The binder, a nanobody, covers a mostly helical surface of bacterial ATP synthase subunit delta, along with its N-terminal segment and a short loop. Exposed hydrophobic side chains lie among lysines and acidic residues there.

Target: MKVSTTDYAKTLYEMTKGKSQGEIDGIVSDFAKFLLKKRQAGKIGKISEKFSQIWNAKNKTVDCEISSVQKLDDQVVEKIRKYVAEKYHAEKVNVENRIDGKLKGGIVIRVGNEMIDASVSGMIFRLKKSLTN

Starting nanobody: EVQLLESGGGEVQPGGSLRLSCAASGFTVRNYIMSWYRQAPGKQREWVSTIFYDDMEMYAESVKGRFTISRDNAKNTLYLQMSSLRAEDTAVYYCAKLRTSRDDIPSNPLFYWGQGTLVTVKP

Structure prediction before any mutation:
Amino acid sequence: MKVSTTDYAKTLYEMTKGKSQGEIDGIVSDFAKFLLKKRQAGKIGKISEKFSQIWNAKNKTVDCEISSVQKLDDQVVEKIRKYVAEKYHAEKVNVENRIDGKLKGGIVIRVGNEMIDASVSGMIFRLKKSLTN
Amino acid sequence: EVQLLESGGGEVQPGGSLRLSCAASGFTVRNYIMSWYRQAPGKQREWVSTIFYDDMEMYAESVKGRFTISRDNAKNTLYLQMSSLRAEDTAVYYCAKLRTSRDDIPSNPLFYWGQGTLVTVKP
Repeated sequence: MKVSTTDYAKTLYEMTKGKSQGEIDGIVSDFAKFLLKKRQAGKIGKISEKFSQIWNAKNKTVDCEISSVQKLDDQVVEKIRKYVAEKYHAEKVNVENRIDGKLKGGIVIRVGNEMIDASVSGMIFRLKKSLTN
Repeated sequence: EVQLLESGGGEVQPGGSLRLSCAASGFTVRNYIMSWYRQAPGKQREWVSTIFYDDMEMYAESVKGRFTISRDNAKNTLYLQMSSLRAEDTAVYYCAKLRTSRDDIPSNPLFYWGQGTLVTVKP
């Protein structure tokens, strides 16, 4: 029977809950050594992703990645933050703005596995939908 | 129904030993990730030890070399053997079973918890 990445992440979350940074560093190091002994070090990326999801849910926090061709003004970022907080019922939104020169314009917003396309094509689609309400 | 009943707590002198037991019902202990946690007065619950499906064991740094986690499949019971006890080991000790729901993260509690058993290490 193999331990799932979700089970590893749940275990790690409870092991580290309420600990200082130094204590967490030690626990994470021991956990990594444990995974190496089980020949499952390749699962570290997925475990980390699941861990972040658990942490965010327990703390009513949402991670938001914004892709745009240029760095966004703080005012635009704040509008996006409020939109995401309301849409996902979050108390806190962590925003990272990533520059992506491949975009044709506008903004792409990622929250977990969900993507909100505010590029030119996506804006036309949403405008059409809101006008037909 | 999952039930976890801790026993074996008590008063002990520094340097002494105790064995905690966690009798489980509603599931087979061998098939699940099982853990011990403890909560000292005025502190948050903290992890002590975990035993995985393949009997691999992990320990918090503060208890390494002094505590041993084990299970007895015939009795469906999890154990924590504690030795070289110190004043800072005084706490309520909890047995915990990891919840196994494929789609049940992250909103639900992660573990099923027992009622706890008190360990007091007196000077």

Numbering is sequential along each chain and follows no antibody scheme. All structures and binding outcomes here are computed, not measured. Each variant is compared with the parent, the best design so far.

## Variant 1: p.Met58Val

Met58, in the binder's CDR2, rests against target Met15, Asp30, Phe31 and Phe34. Computed for p.Met58Val: much weaker binding. The variant has no reliable pose, but valine is probably too short to fill this largely hydrophobic patch. Met58 stays.

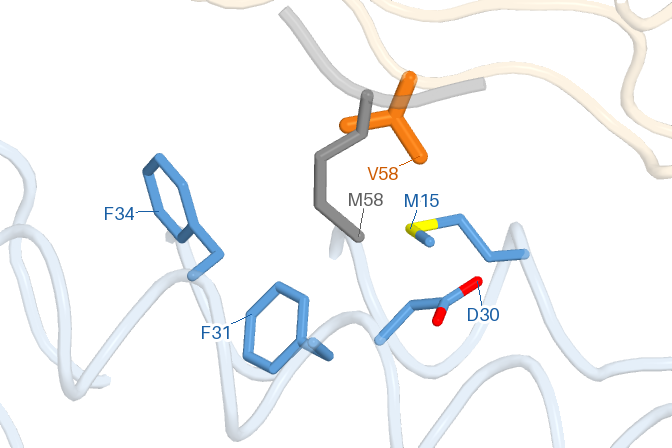
The p.Met58Val site, with the old side chain gray, the new one orange, and target Met15, Asp30, Phe31 and Phe34 blue. Only one of the repeated predictions is pictured each time, with dashes for its possible hydrogen bonds; the text goes by what most predictions agree on, which may be fewer bonds.

## Variant 2: p.Leu110Gln

CDR3 Leu110 lies against target Lys10, Tyr13, Glu14 and Lys58. In the p.Leu110Gln variant, predicted recognition is far poorer than in the parent. The complex cannot be modelled with confidence. A polar amide plausibly fits the ring and the charged residues' hydrocarbon stems less well than leucine, which is kept.

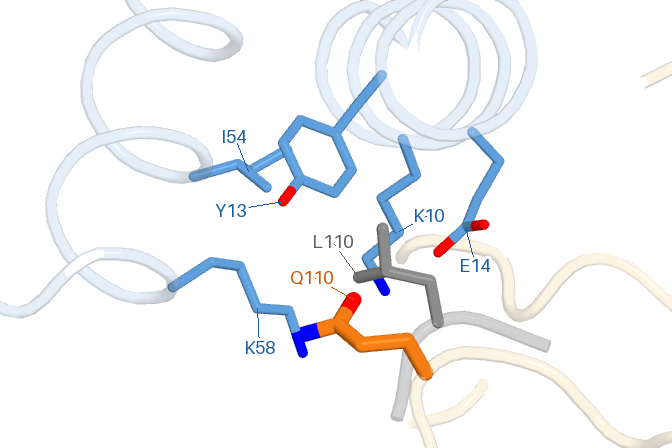
The p.Leu110Gln variant overlaid on the parent's pose, with target Lys10, Tyr13, Glu14 and Lys58.

## Variant 3: p.Ile33Val

CDR1 Ile33 touches target Val3. The p.Ile33Val edit greatly boosts predicted affinity. Valine meets target Thr11 instead, and binder Tyr53 gains a hydrogen bond to the target's Ser4 backbone. Binder Asp54 reaches target Val3 but loses its salt bridge to Lys38. The smaller residue may let CDR2 settle against the target's N-terminus. This becomes the parent.

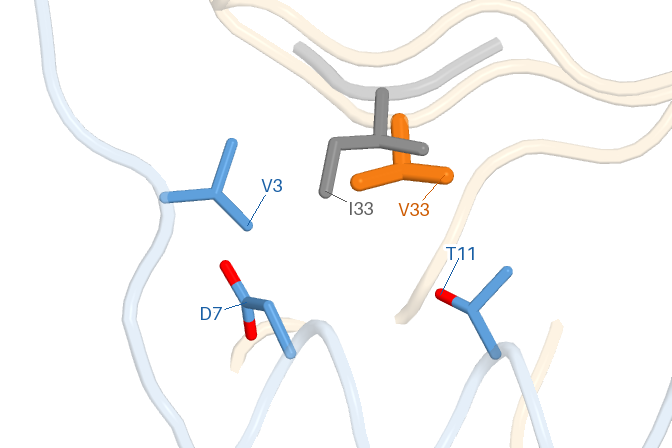
The p.Ile33Val site with target Val3, Asp7 and Thr11.

## Variant 4: p.Met56Ser

CDR2 Met56 contacts target Phe34. In a word, the prediction for p.Met56Ser is: better. Serine touches both Phe34 and Lys38 on the target, and binder Asp54 regains its salt bridge. A polar residue may accommodate that lysine better than methionine does. The edit is carried forward.

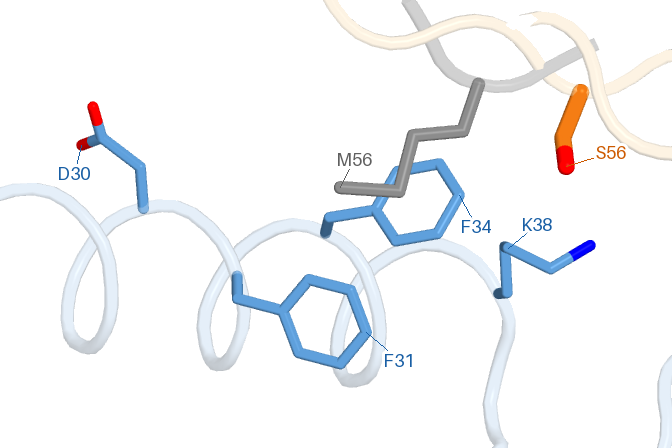
The p.Met56Ser site with target Asp30, Phe31, Phe34 and Lys38.

## Variant 5: p.Leu98Asn

CDR3 Leu98 leans on target Asp7 and Lys10. Against the target, p.Leu98Asn makes for a far worse predicted binder. Asparagine holds no stable contact, and binder Tyr53 loses its bond to target Ser4, although some packing appears elsewhere. Leucine's nonpolar bulk probably helps seat the binder on this helix. The parent stands.

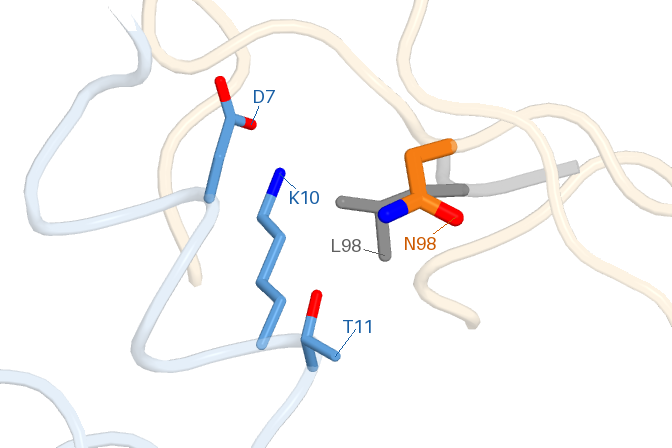
The p.Leu98Asn site with target Asp7, Lys10 and Thr11.

## Variant 6: p.Asp54Gly

CDR2 Asp54 touches target Val3 and pairs with target Lys38. Computed for p.Asp54Gly: much weaker binding. Glycine keeps neither contact, and neighbouring binder Tyr53 loses its bond to target Ser4 and its packing against Asp7. Lost charge and a looser backbone could both contribute. The edit is dropped.

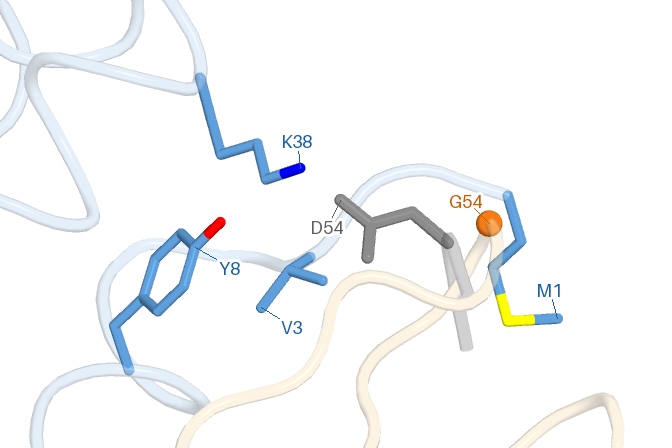
The p.Asp54Gly site with target Met1, Val3, Tyr8 and Lys38.

## Variant 7: p.Asp54Thr

The same aspartate, between target Val3 and Lys38, becomes threonine. In the p.Asp54Thr variant, modelled recognition falls far below the parent's. The Val3 contact survives, but the salt bridge goes, the pose moves and binder Ser56 leaves Lys38. Together with glycine, this suggests that the carboxylate matters. Asp54 stays.

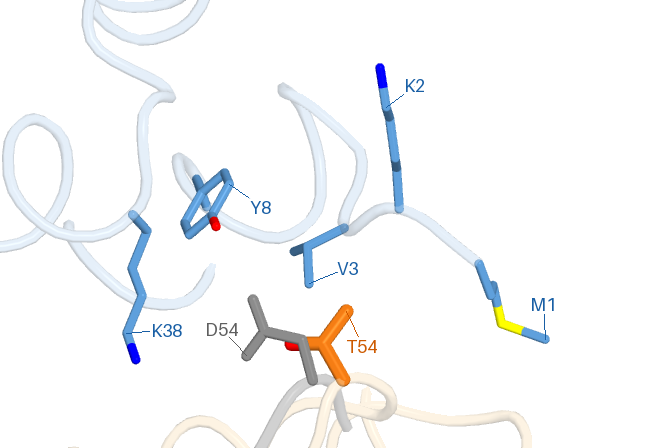
The p.Asp54Thr site with target Val3, Tyr8 and Lys38.

## Variant 8: p.Ile105Ser

CDR3 Ile105 has no persistent contact with the target. The p.Ile105Ser edit raises predicted affinity. Serine only grazes target Lys58, while binder framework Tyr37 gains a hydrogen bond to the target's Met15 backbone. The local contact hardly explains the gain, which may come indirectly through the loop's shape. This variant is the new parent.

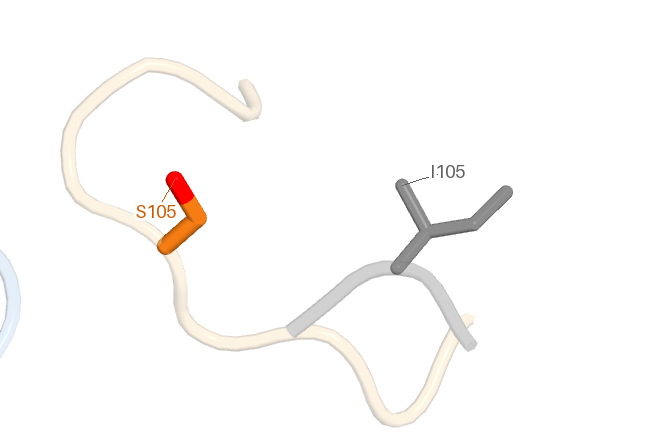
The p.Ile105Ser site, with the earlier binder overlaid on the variant's pose and no target residue near enough to draw.

## Variant 9: p.Tyr53Glu

CDR2 Tyr53 covers target Met1, Val3 and Asp7, hydrogen bonding to Asp7 and the Ser4 backbone. Summed up briefly, the prediction for p.Tyr53Glu is: much worse. Glutamate keeps target Val3, bonds to Tyr8 and forms a salt bridge with Lys38. These polar contacts apparently cannot replace the ring's broad hold on the N-terminal segment. Tyr53 is retained.

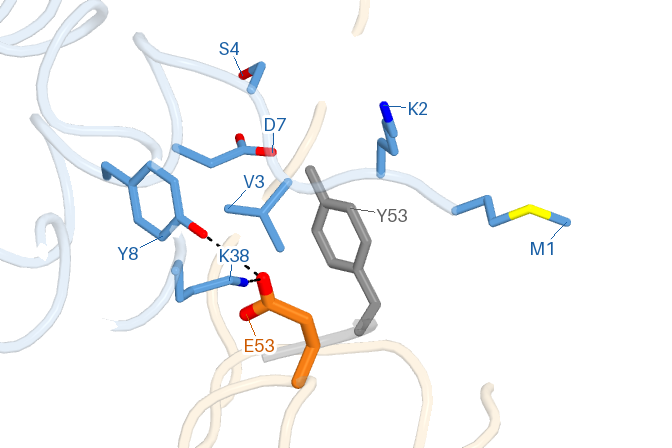
The p.Tyr53Glu site with target Met1, Val3, Ser4, Asp7, Tyr8 and Lys38.

## Variant 10: p.Ser56Glu

CDR2 Ser56 sits against target Phe34 and Lys38. Against the target, p.Ser56Glu is expected to make an essentially unchanged binder. Glutamate touches the same residues without forming a salt bridge, so the site seems to have room for a longer polar side chain. The parent keeps serine.

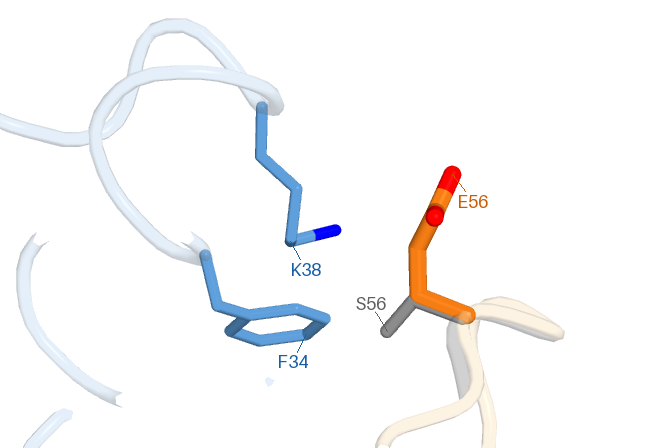
The p.Ser56Glu site with target Phe34 and Lys38.

## Variant 11: p.Thr100Arg

CDR3 Thr100 just brushes target Lys10. Computed for p.Thr100Arg: about the same binding. Arginine forms a salt bridge with target Asp7, and other CDR3 residues gain contacts with target Ile54 and Lys58. The cost of ordering and desolvating arginine may cancel these gains. The edit is not kept.

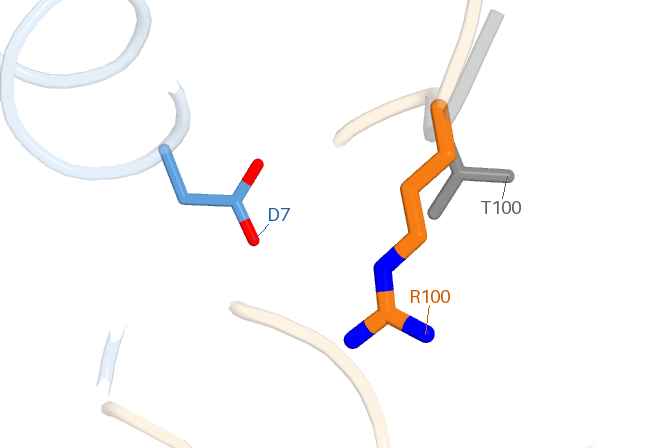
The p.Thr100Arg site with target Asp7.

## Variant 12: p.Pro106Tyr

CDR3 Pro106 rests on target Ala57. In the p.Pro106Tyr variant, predicted recognition roughly equals the parent's. Tyrosine adds packing against target Ile54 and a backbone hydrogen bond to Lys58. Losses elsewhere, including binder Tyr53's packing against target Asp7, may offset this. Proline stays.

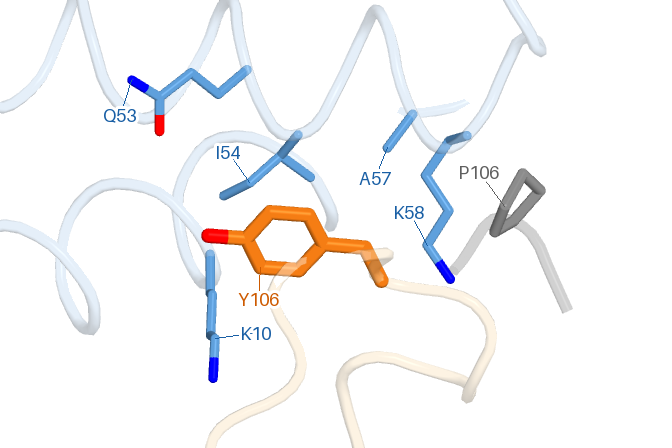
The p.Pro106Tyr site, with the parent overlaid on the variant's pose, beside target Ile54, Ala57 and Lys58.

## Variant 13: p.Ser56Met

Binder Ser56, beside target Phe34 and Lys38, returns to methionine. The p.Ser56Met edit compromises predicted affinity. Methionine contacts target Phe31 and Phe34 but leaves Lys38, and the binder framework loses hydrogen bonds to target Met15, Gly18 and Lys19. As in variant 4, a polar residue seems to suit this spot better. The parent is unchanged.

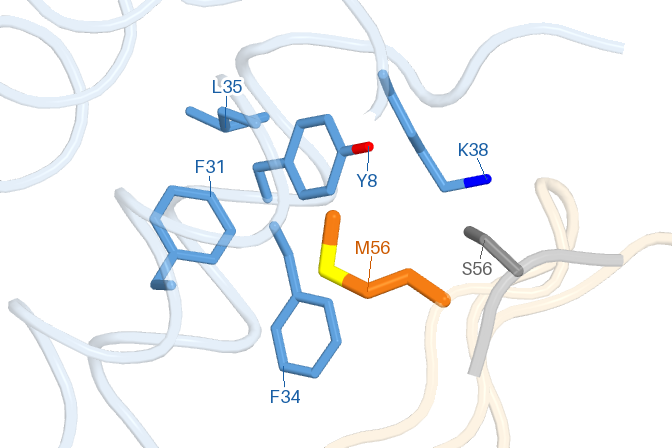
The p.Ser56Met site with target Phe31, Phe34 and Lys38.

## Variant 14: p.Ser56Arg

Arginine now replaces the same serine next to target Phe34 and Lys38. The short verdict on p.Ser56Arg, as modelled, is: far worse. Arginine keeps both contacts, reaches target Gln40 and bonds to Tyr8, but framework bonds to target Met15 and Lys19 disappear. Since glutamate is tolerated, positive charge near Lys38 is a likelier cause than length alone. Ser56 stays.

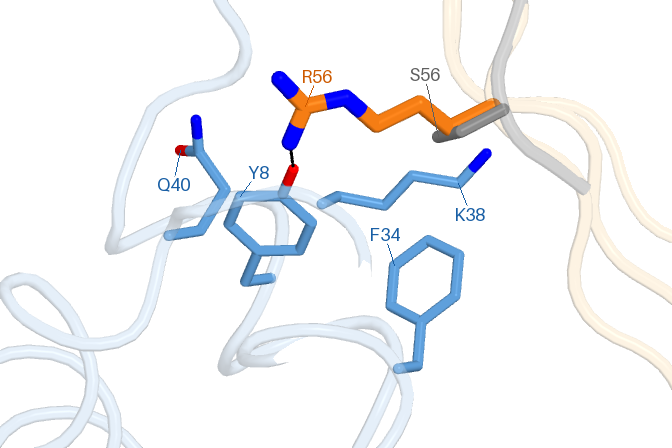
The p.Ser56Arg site with target Tyr8, Phe34, Lys38 and Gln40.

## Variant 15: p.Met58Val

In the current parent, binder Met58 touches target Phe31 and Phe34. Against the target, p.Met58Val again makes for a far worse predicted binder. Valine reaches only Phe34, and framework bonds to target Met15, Gly18 and Lys19 are lost despite gains elsewhere. This supports a need for methionine's reach, and the edit is dropped.

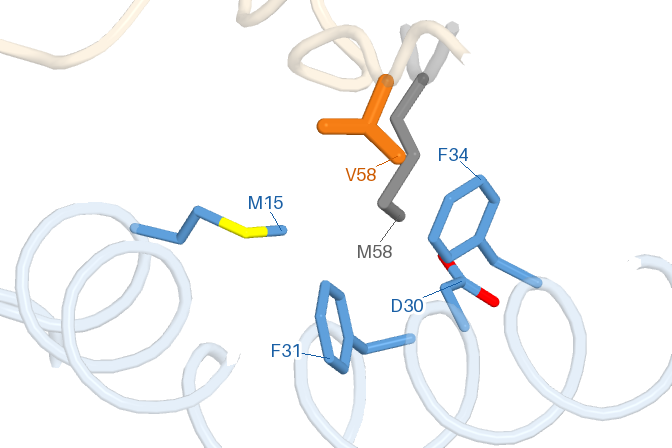
The p.Met58Val site with target Met15, Asp30, Phe31 and Phe34.

## Variant 16: p.Tyr53Pro

Binder Tyr53, which engages target Met1, Val3, Ser4 and Asp7, becomes proline. Computed for p.Tyr53Pro: weaker binding. Proline retains only Val3, while binder Asn31 and Val33 pick up target Met1 and Val3, respectively. Partial nonpolar coverage may explain why this costs less than glutamate. The parent stands.

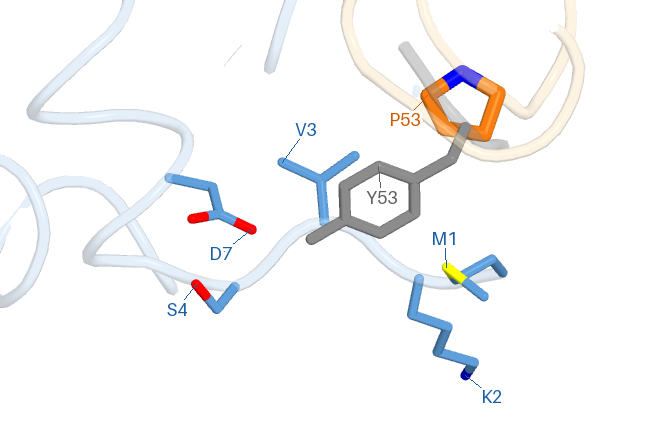
The p.Tyr53Pro site with target Met1, Lys2, Val3, Ser4 and Asp7.

## Variant 17: p.Leu110Glu

Binder Leu110 now contacts target Lys10, Tyr13 and Lys58. In the p.Leu110Glu variant, predicted recognition is poorer than in the parent. Glutamate leaves Lys10 and Tyr13, touches target Glu14 and pairs with Lys58, while binder Tyr37 and Trp113 lose their packing against Glu14. The salt bridge may soften the loss of hydrophobic contact, though glutamine was tried in a different parent. Leucine is kept.

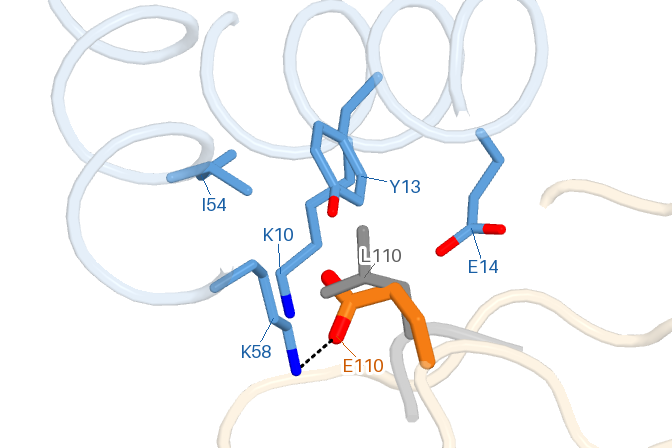
The p.Leu110Glu site with target Lys10, Tyr13, Glu14 and Lys58.

## The highest-ranked design

The best design is p.Ile33Val+p.Met56Ser+p.Ile105Ser, predicted to bind far better than the start, with a confidently modelled interface.

Sequence: EVQLLESGGGEVQPGGSLRLSCAASGFTVRNYVMSWYRQAPGKQREWVSTIFYDDSEMYAESVKGRFTISRDNAKNTLYLQMSSLRAEDTAVYYCAKLRTSRDDSPSNPLFYWGQGTLVTVKP

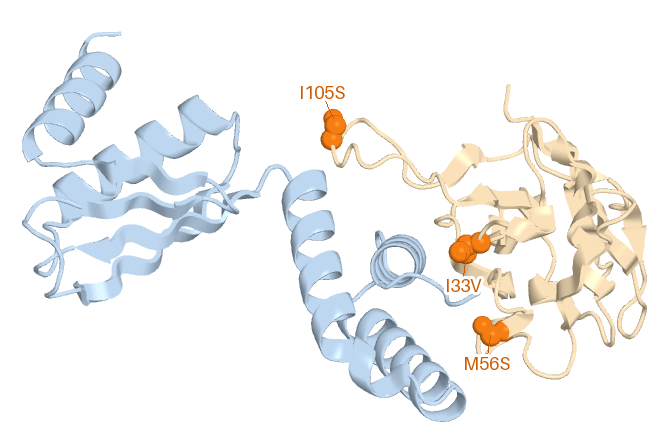
The whole complex, with the target pale blue, the binder pale orange and the side chains that differ from the start as orange spheres.

## What this target wants

The predictions favor an interface carried by CDR2 and CDR3. Binder Tyr53 supplies a hydrogen-bonding ring for the target's N-terminal segment, and Met58 a long hydrophobic side chain for target Phe31 and Phe34. Aspartate is preferred at binder position 54, although its salt bridge is absent from the final model. Leucines at 98 and 110 provide nonpolar packing around target Lys10. Binder Phe52, Phe111 and several framework residues also make contact but are untested.

Valine is favored over isoleucine at binder position 33, serine or glutamate at 56, and serine over isoleucine at 105. Extra contacts from positions 100 and 106 bring no predicted gain. The predictions argue against methionine and especially arginine at 56, shortening Met58, removing the charge at 54, and trading the packing of Tyr53 or either leucine for polar contacts, even when a new salt bridge forms.